# Mutating a minibinder against ribosomal protein bS6

The target was the small ribosomal subunit protein bS6 from Verrucomicrobiota.

Target sequence: MKTRNYSATIVIDPSGSEGSSNEMIPKLTEAIAQSDGEVNKVVELGQHDFAYPIKKNFTKGTYLQFEITGSPDTPGKIKEKLRLEKKVDRILIECSN

Starting minibinder sequence: SEEERFEANLKGLAAMIDMVMIKNGRDPKKAGFAGPKEGIPPLVRLSKTAIMDFLGVSAEEADRLVAEMEKRFNVRVQLFENDEELNQ

Predicted complex (target, then binder):
Amino acid sequence: MKTRNYSATIVIDPSGSEGSSNEMIPKLTEAIAQSDGEVNKVVELGQHDFAYPIKKNFTKGTYLQFEITGSPDTPGKIKEKLRLEKKVDRILIECSN
Amino acid sequence: SEEERFEANLKGLAAMIDMVMIKNGRDPKKAGFAGPKEGIPPLVRLSKTAIMDFLGVSAEEADRLVAEMEKRFNVRVQLFENDEELNQ
């Protein structure tokens, strides 16, 4: 079984009732689990203003970093699963050690 | 148009660099990335495959985007072929 370690940096919209880390972390962990990924650790990097906003009304986000063990297919599955999540602005997935 | 797609991808690369700096504990504004192209450009280490995956672009287009990023923005990019090389 081929496994890979990944670091997923996910930026979420902090606005509204569903914008808190407490509500988003379980949702994102489940989505990663459904993508053949196991979340080993979550790091809350805090809220930061974007240096270069992509969307006019979305100038800052809450940054979460997930350490994941999964398969070579896991990054693509995560991106597809989260494509419909309105609170997720950006996903950067990197292969870690 | 192709020019519009390139400009959108350039903005996307700037957003990616923003994320990379923040995940590494750096403030893009204090480092000089955010704002005018002045001063010593901060160095960021990027994986070409990560750029390709983040933006949905080819390796050749990623190279062109990095070159233009360094030309227009106050940043220097050390570009690695993949995540494994970046992590060494």
């Amino acid at each position: 079984m081929k496994t890979r370690n990944y670091s997923a940096t996910i930026v979420i919209d902090p606005s509204g009732s569903e914008g808190s880390s407490n509500e988003m972390i379980p949702k994102l962990t489940e989505a990663i689990a459904q993508s053949d990924g196991e979340v080993n650790k979550v790091v809350e990097l805090g809220q930061h203003d974007f240096a270069y906003p992509i969307k006019k009304n979305f100038t800052k986000g809450t940054y979460l970093q997930f350490e994941i063990t999964g398969s070579p297919d896991t990054p693509g599955k995560i991106k597809e699963k989260l494509r419909l999540e309105k609170k997720v602005d950006r996903i950067l997935i990197e292969c870690s050690n | 148009s192709e020019e519009e797609r390139f400009e959108a991808n350039l903005k996307g690369l700037a957003a990616m660099i923003d994320m990379v700096m923040i995940k590494n504990g750096r403030d893009p504004k204090k480092a000089g990335f955010a704002g005018p192209k002045e001063g010593i450009p901060p160095l960021v280490r990027l994986s070409k495959t990560a750029i390709m995956d983040f933006l949905g672009v080819s390796a050749e287009e990623a190279d062109r985007l990095v070159a233009e990023m360094e030309k227009r923005f106050n940043v220097r990019v050390q570009l690695f072929e993949n995540d494994e090389e970046l992590n060494q």

All structures and mutational effects described here were inferred by computation, not measured.

## 1. D53E

D53, in the binder's second helix, only grazed target K79. Variant D53E was classed as affinity-preserving in the prediction, and the starting design remained the current lead. Glutamate kept the negative charge and added reach, yet still made only marginal contact with K79. Elsewhere, binder K29 formed a salt bridge with target D49, without evident net benefit.

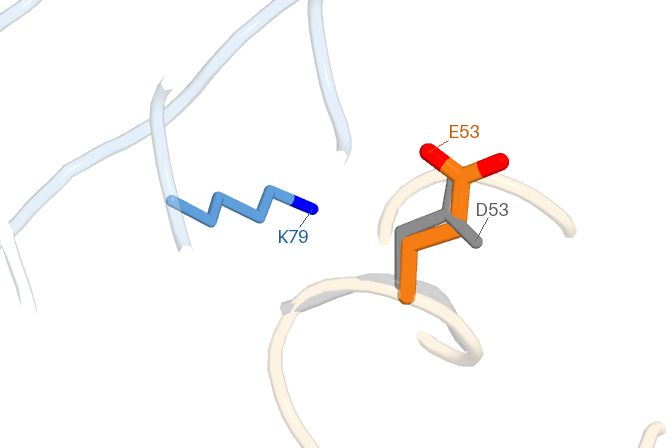
D53E beside target K79, with the old side chain in gray, the new one in orange and the target residue in blue. Each close-up shows one of several predicted models, with close polar atoms joined by dashes; the text counts only contacts that most of the models share.

## 2. D53N

D53N replaced the same aspartate, at the edge of contact with target K79, with a neutral amide of similar size. The predicted binding outcome, compared with the current lead, was a wash, and the mutation was not kept. N53 made a backbone hydrogen bond to K79. The charge at this peripheral position apparently mattered little in the starting design.

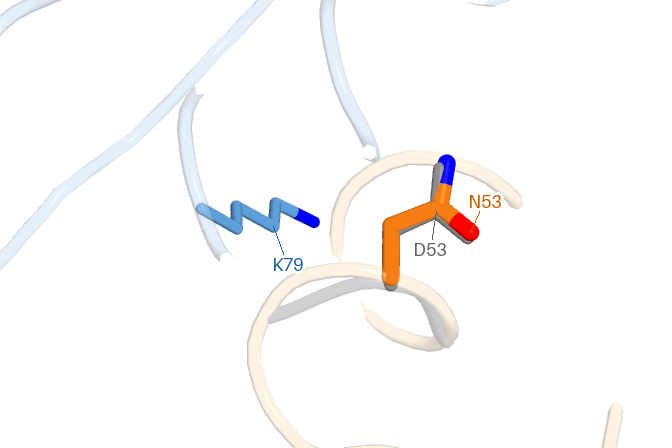
D53N beside target K79.

## 3. M19F

M19, in the binder's first helix, lay against the target's strands, touching T9, V11, Y63, R90 and L92. M19F was predicted to make the binder less sticky than the current lead and was dropped. Phenylalanine retained those partners and added target I91, while binder F54 lost its own contact with I91. New hydrogen bonds elsewhere did not compensate. A rigid ring probably fitted this surface less comfortably than flexible methionine.

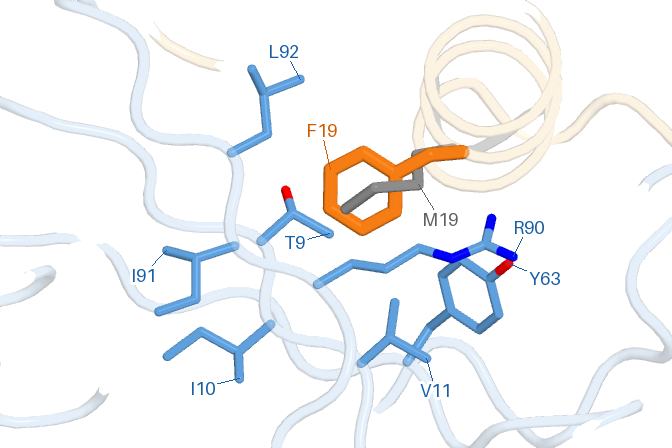
M19F among target T9, I10, V11, Y63, R90, I91 and L92.

## 4. M19W

M19W put tryptophan where methionine had packed among target T9, V11, Y63, R90 and L92. The mutant was predicted to be strongly affinity-lowering, leaving the current lead in place. Its placement on the target was too uncertain for contacts to be assigned. Together with M19F, the result suggested a site with little room for aromatic bulk.

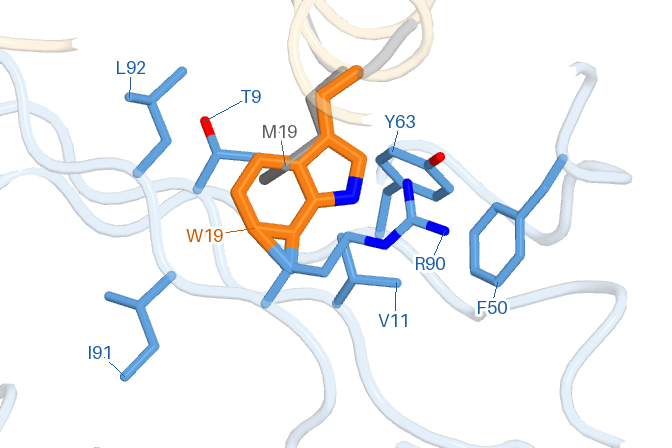
M19W with target T9, V11, F50, Y63, R90, I91 and L92.

## 5. F54W

F54W enlarged a ring in the binder's second helix that rested on target I91 and L92. Against the current lead, the computed binding outcome was a loss, so phenylalanine stayed. Tryptophan touched target R90 instead, and binder M19 lost contact with target Y63. The larger ring seemed to give up a good hydrophobic fit and disturb the packing nearby.

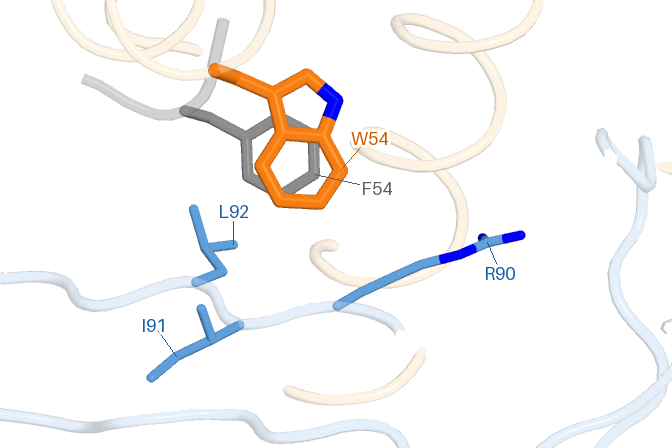
F54W near target R90, I91 and L92.

## 6. K11I

K11, in the binder's first helix, had no consistent partner on the target. K11I rendered the binder stickier in the prediction, and this mutant became the current lead. Isoleucine packed against target I54. The likely benefit was the exchange of a mobile, charged chain for a compact hydrophobic one that could shield a nonpolar neighbor from water.

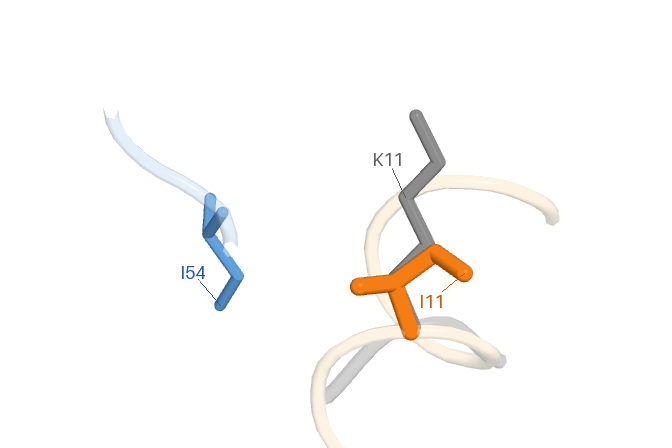
K11I beside target I54.

## 7. K23Y

K23, further along the binder's first helix, lay against target E94 and formed a salt bridge with it. Variant K23Y was predicted to preserve the affinity of the current lead and was not adopted. Tyrosine packed against target T9 and E94 and hydrogen-bonded to the latter. That bond and the added packing plausibly made up for the lost ion pair.

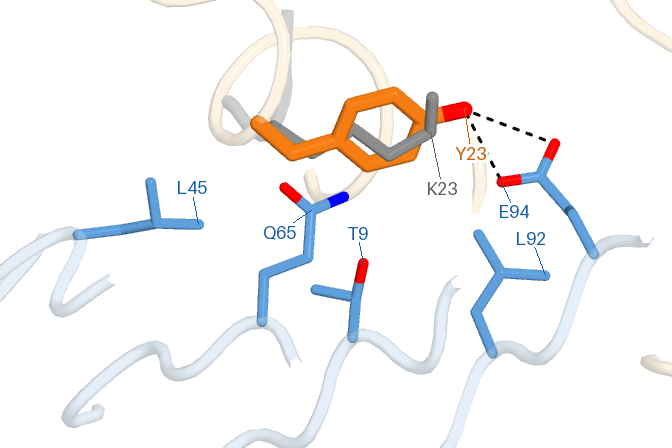
K23Y with target T9, L45, Q65, L92 and E94.

## 8. D53E

D53E was made again, now alongside K11I, with the aspartate still only brushing target K79. With the current lead as the point of comparison, the predicted binding outcome was a loss, and D53 was retained. Glutamate made glancing contacts with target K79 and I93, which did not explain the decline. The earlier neutral result had not carried over to the new background.

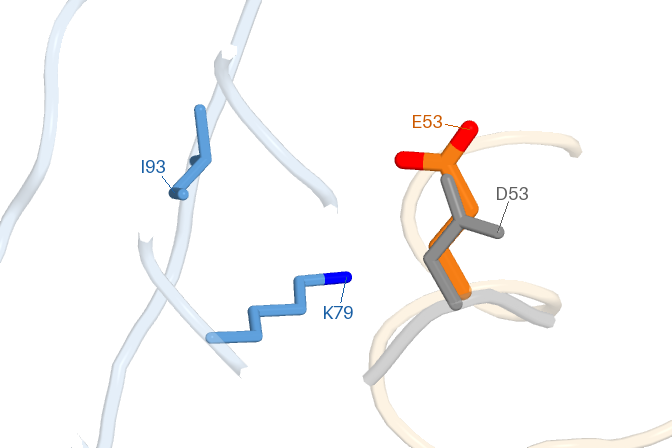
D53E near target K79 and I93.

## 9. K23N

K23N substituted a short, neutral amide for the lysine paired with target E94. The binder was predicted to be far less sticky than the current lead, and the mutation was discarded. Asparagine touched and hydrogen-bonded to target T9 but no longer engaged E94. It was probably too short to reach the glutamate, and the bond to threonine appeared to be a poor substitute.

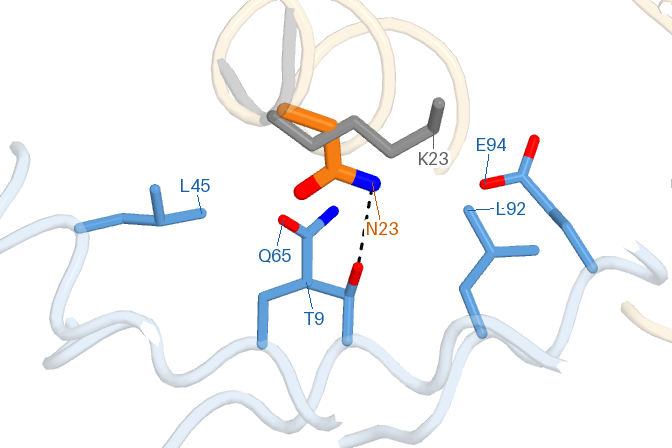
K23N with target T9, L45, Q65, L92 and E94.

## 10. I22D

I22, in the binder's first helix, rested against H48 and Y63 on the target's strands. Variant I22D was classed as sharply lowering predicted affinity, and the current lead stood. No reliable bound arrangement emerged. The mutation presumably removed useful nonpolar packing while placing a carboxylate where shedding its water would be costly.

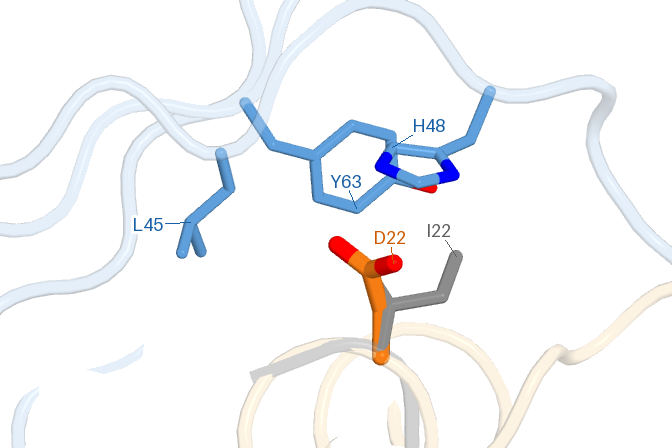
I22D, with the mutant superimposed on the earlier design's pose, near target L45, H48 and Y63.

## 11. K23L

K23L placed a purely hydrophobic side chain at the site of the salt bridge to target E94. The modelled binding outcome was a loss relative to the current lead, so lysine remained. Leucine packed against target T9 and left E94 behind. Binder D18 gained contact with target F50, and binder D53 a backbone hydrogen bond to target K79, but these apparently could not offset the missing polar interaction.

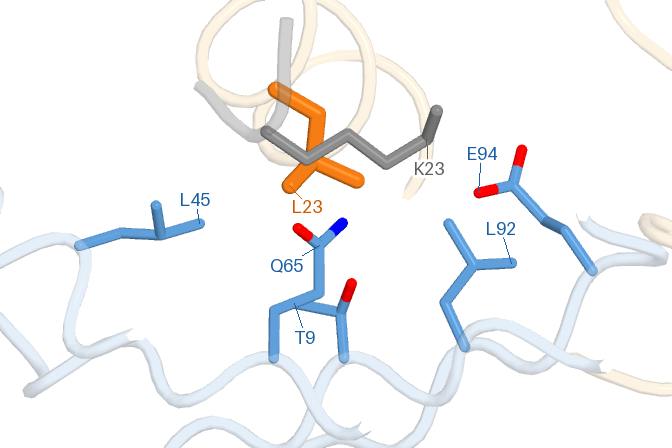
K23L with target T9, L45, Q65, L92 and E94.

## 12. F73Y

F73, in a binder loop, leaned on Y52 in a target loop. F73Y was predicted to make the binder stickier, and it joined K11I in the current lead. Tyrosine kept the packing against Y52 without gaining a partner, so the contacts did not account for the improvement. Its hydroxyl may simply have suited a partly exposed position.

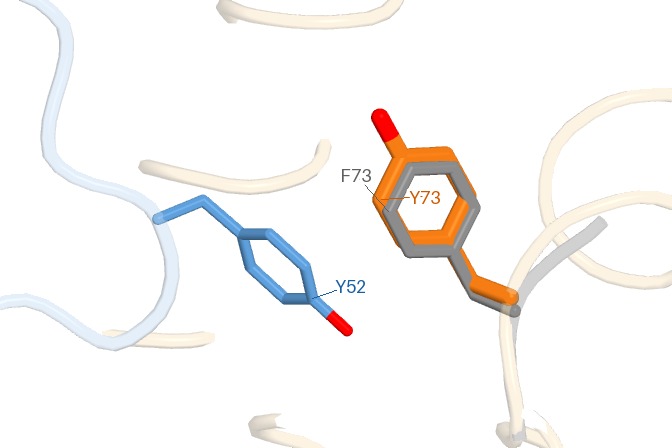
F73Y beside target Y52.

## 13. D83N

D83, in the binder's fourth helix, touched target C95 and hydrogen-bonded to its backbone. Variant D83N was computed to be affinity-lowering against the current lead and was set aside. Asparagine kept the packing but lost the hydrogen bond. Since the two side chains are nearly alike in shape, the likely cause was chemical: a carboxylate accepts a bond from a backbone NH more strongly than a neutral amide does.

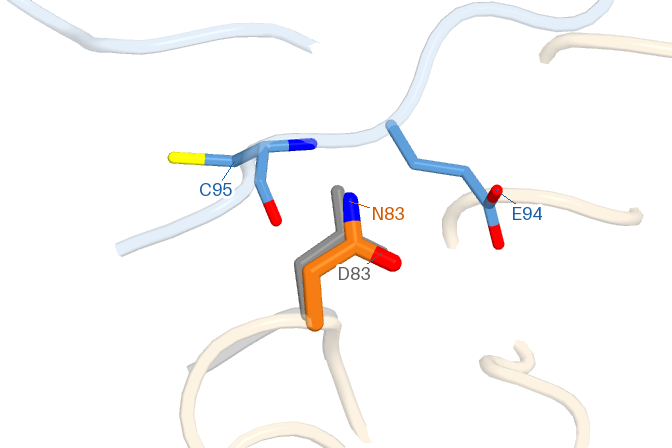
D83N near target E94 and C95.

## 14. K23H

K23H exchanged the lysine in the salt bridge with target E94 for histidine. The predicted binding outcome was a large loss, and the current lead was unchanged. Histidine packed against and hydrogen-bonded to target Q65 instead, while binder I22 and K29 picked up target L45 and D49, respectively. Shorter than lysine and mostly uncharged at neutral pH, histidine probably suffered, like asparagine and leucine, from leaving E94 unengaged.

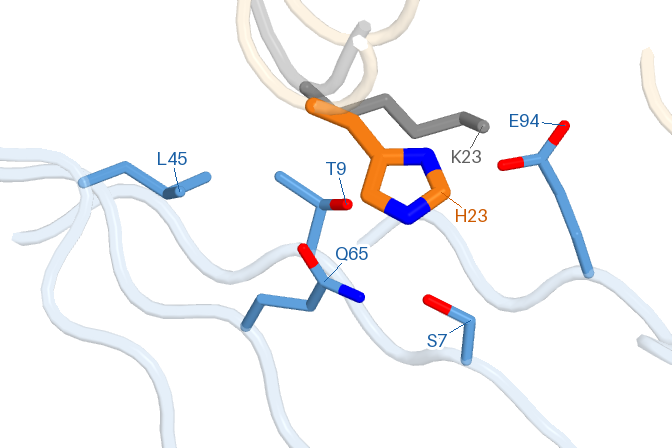
K23H with target S7, T9, L45, Q65 and E94.

## 15. D18E

D18, in the binder's first helix, touched target A51 and hydrogen-bonded to its backbone. D18E left the binder less sticky than the current lead in the prediction and was not retained. Glutamate preserved both interactions and also reached target F50. Binder A14 and M19 gained packing on target Y52 and Y63, respectively, while binder F33 lost target A51. Carrying a negative charge farther into the interface may have cost more than the added contacts returned.

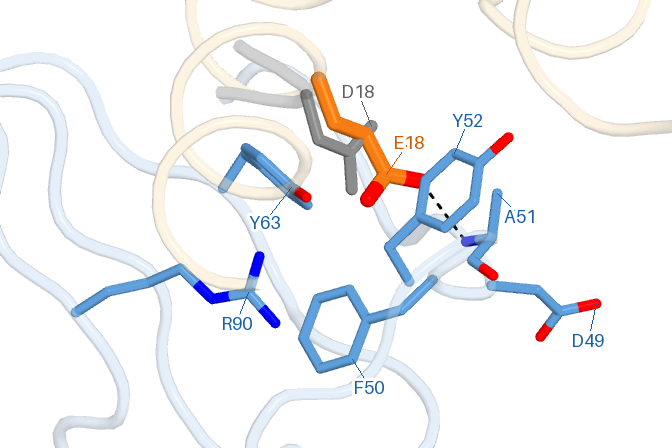
D18E among target D49, F50, A51, Y52, Y63 and R90.

## 16. D18Q

D18Q replaced the aspartate bonded to the backbone of target A51 with a longer, neutral amide. The computed binding outcome was a gain, and the mutation entered the current lead with K11I and F73Y. On the target, glutamine hydrogen-bonded to Y63 and to the backbones of D49 and A51, and packed against Y52 and Y63.

The surroundings also shifted. Binder I11 moved from target I54 to Y52 and P53, and binder A14 met Y52, while binder F33 lost its packing and backbone hydrogen bond to that tyrosine. Because glutamate has about the same reach, length alone was an unlikely explanation. Glutamine probably benefited from being uncharged and able both to donate and to accept hydrogen bonds.

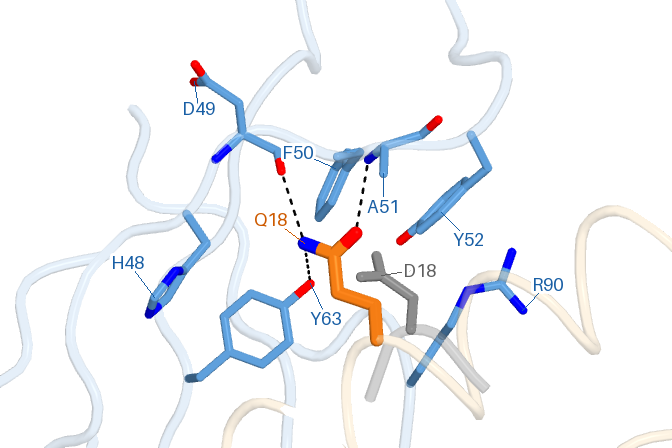
D18Q among target H48, D49, F50, A51, Y52, Y63 and R90.

## 17. K23R

K23R introduced arginine in place of the lysine that packed against target E94 and paired with its charge. The variant was classed as preserving predicted affinity, and the current lead kept lysine. Arginine maintained the salt bridge while moving its packing to target Q65. As with tyrosine, a retained polar link to E94 seemed to be what made the substitution tolerable.

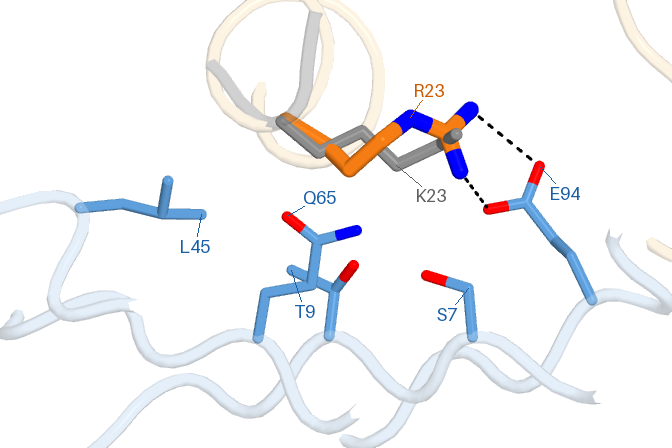
K23R with target S7, T9, L45, Q65 and E94.

## 18. M16Q

M16, in the binder's first helix, lay against target L92. The predicted binding outcome for M16Q, set against the current lead, was a wash, and methionine was kept. Glutamine still touched L92, although binder Q18 lost its packing on target Y63. The position apparently accepted a polar side chain of similar length, perhaps because its methylene groups could supply the contact.

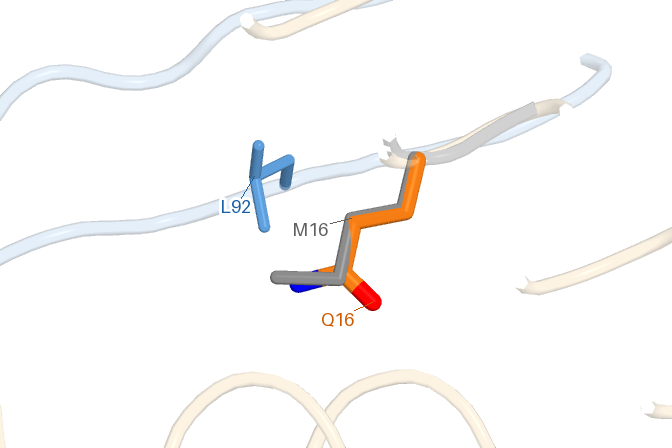
M16Q beside target L92.

## The final design and what the target favored

The best design carried K11I+D18Q+F73Y. It had a confidently modelled interface and was predicted to bind far better than the starting minibinder.

Final sequence: SEEERFEANLIGLAAMIQMVMIKNGRDPKKAGFAGPKEGIPPLVRLSKTAIMDFLGVSAEEADRLVAEMEKRYNVRVQLFENDEELNQ

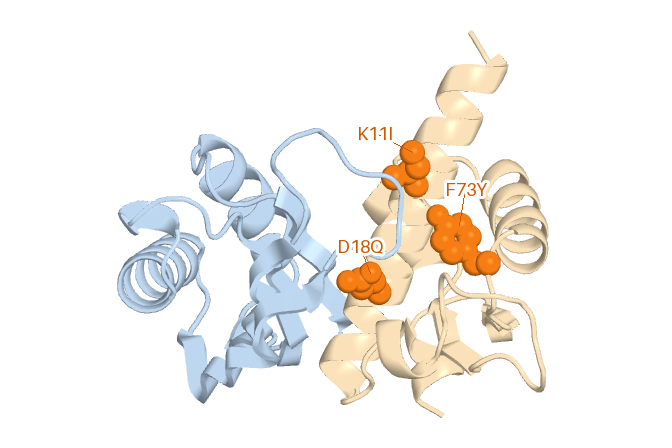
The final complex, with the target in pale blue, the binder in pale orange and the side chains introduced by K11I+D18Q+F73Y as orange spheres.

Over the target's strands, the predictions favored closely fitted hydrophobic side chains: flexible methionine at binder position 19 against the patch around V11, Y63 and L92, isoleucine at 22 against H48 and Y63, and phenylalanine at 54 against I91 and L92. Near the target loop bearing A51 and Y52, they favored isoleucine at binder position 11, tyrosine at 73 and a neutral, hydrogen-bonding glutamine at 18.

Polar interactions completed the modelled interface. Binder position 23 called for a long hydrogen-bond donor able to reach target E94, with lysine, arginine and tyrosine faring alike, and position 83 favored aspartate against the backbone of target C95. Binder position 16 tolerated glutamine, while the changes at 53 offered no gain.

The predictions argued against aromatic rings at binder position 19, a larger ring at 54, aspartate at 22, glutamate at 18, asparagine at 83 and side chains at 23 that let go of target E94. Added contacts alone were a poor guide, since several mutants gained them and still lost predicted affinity.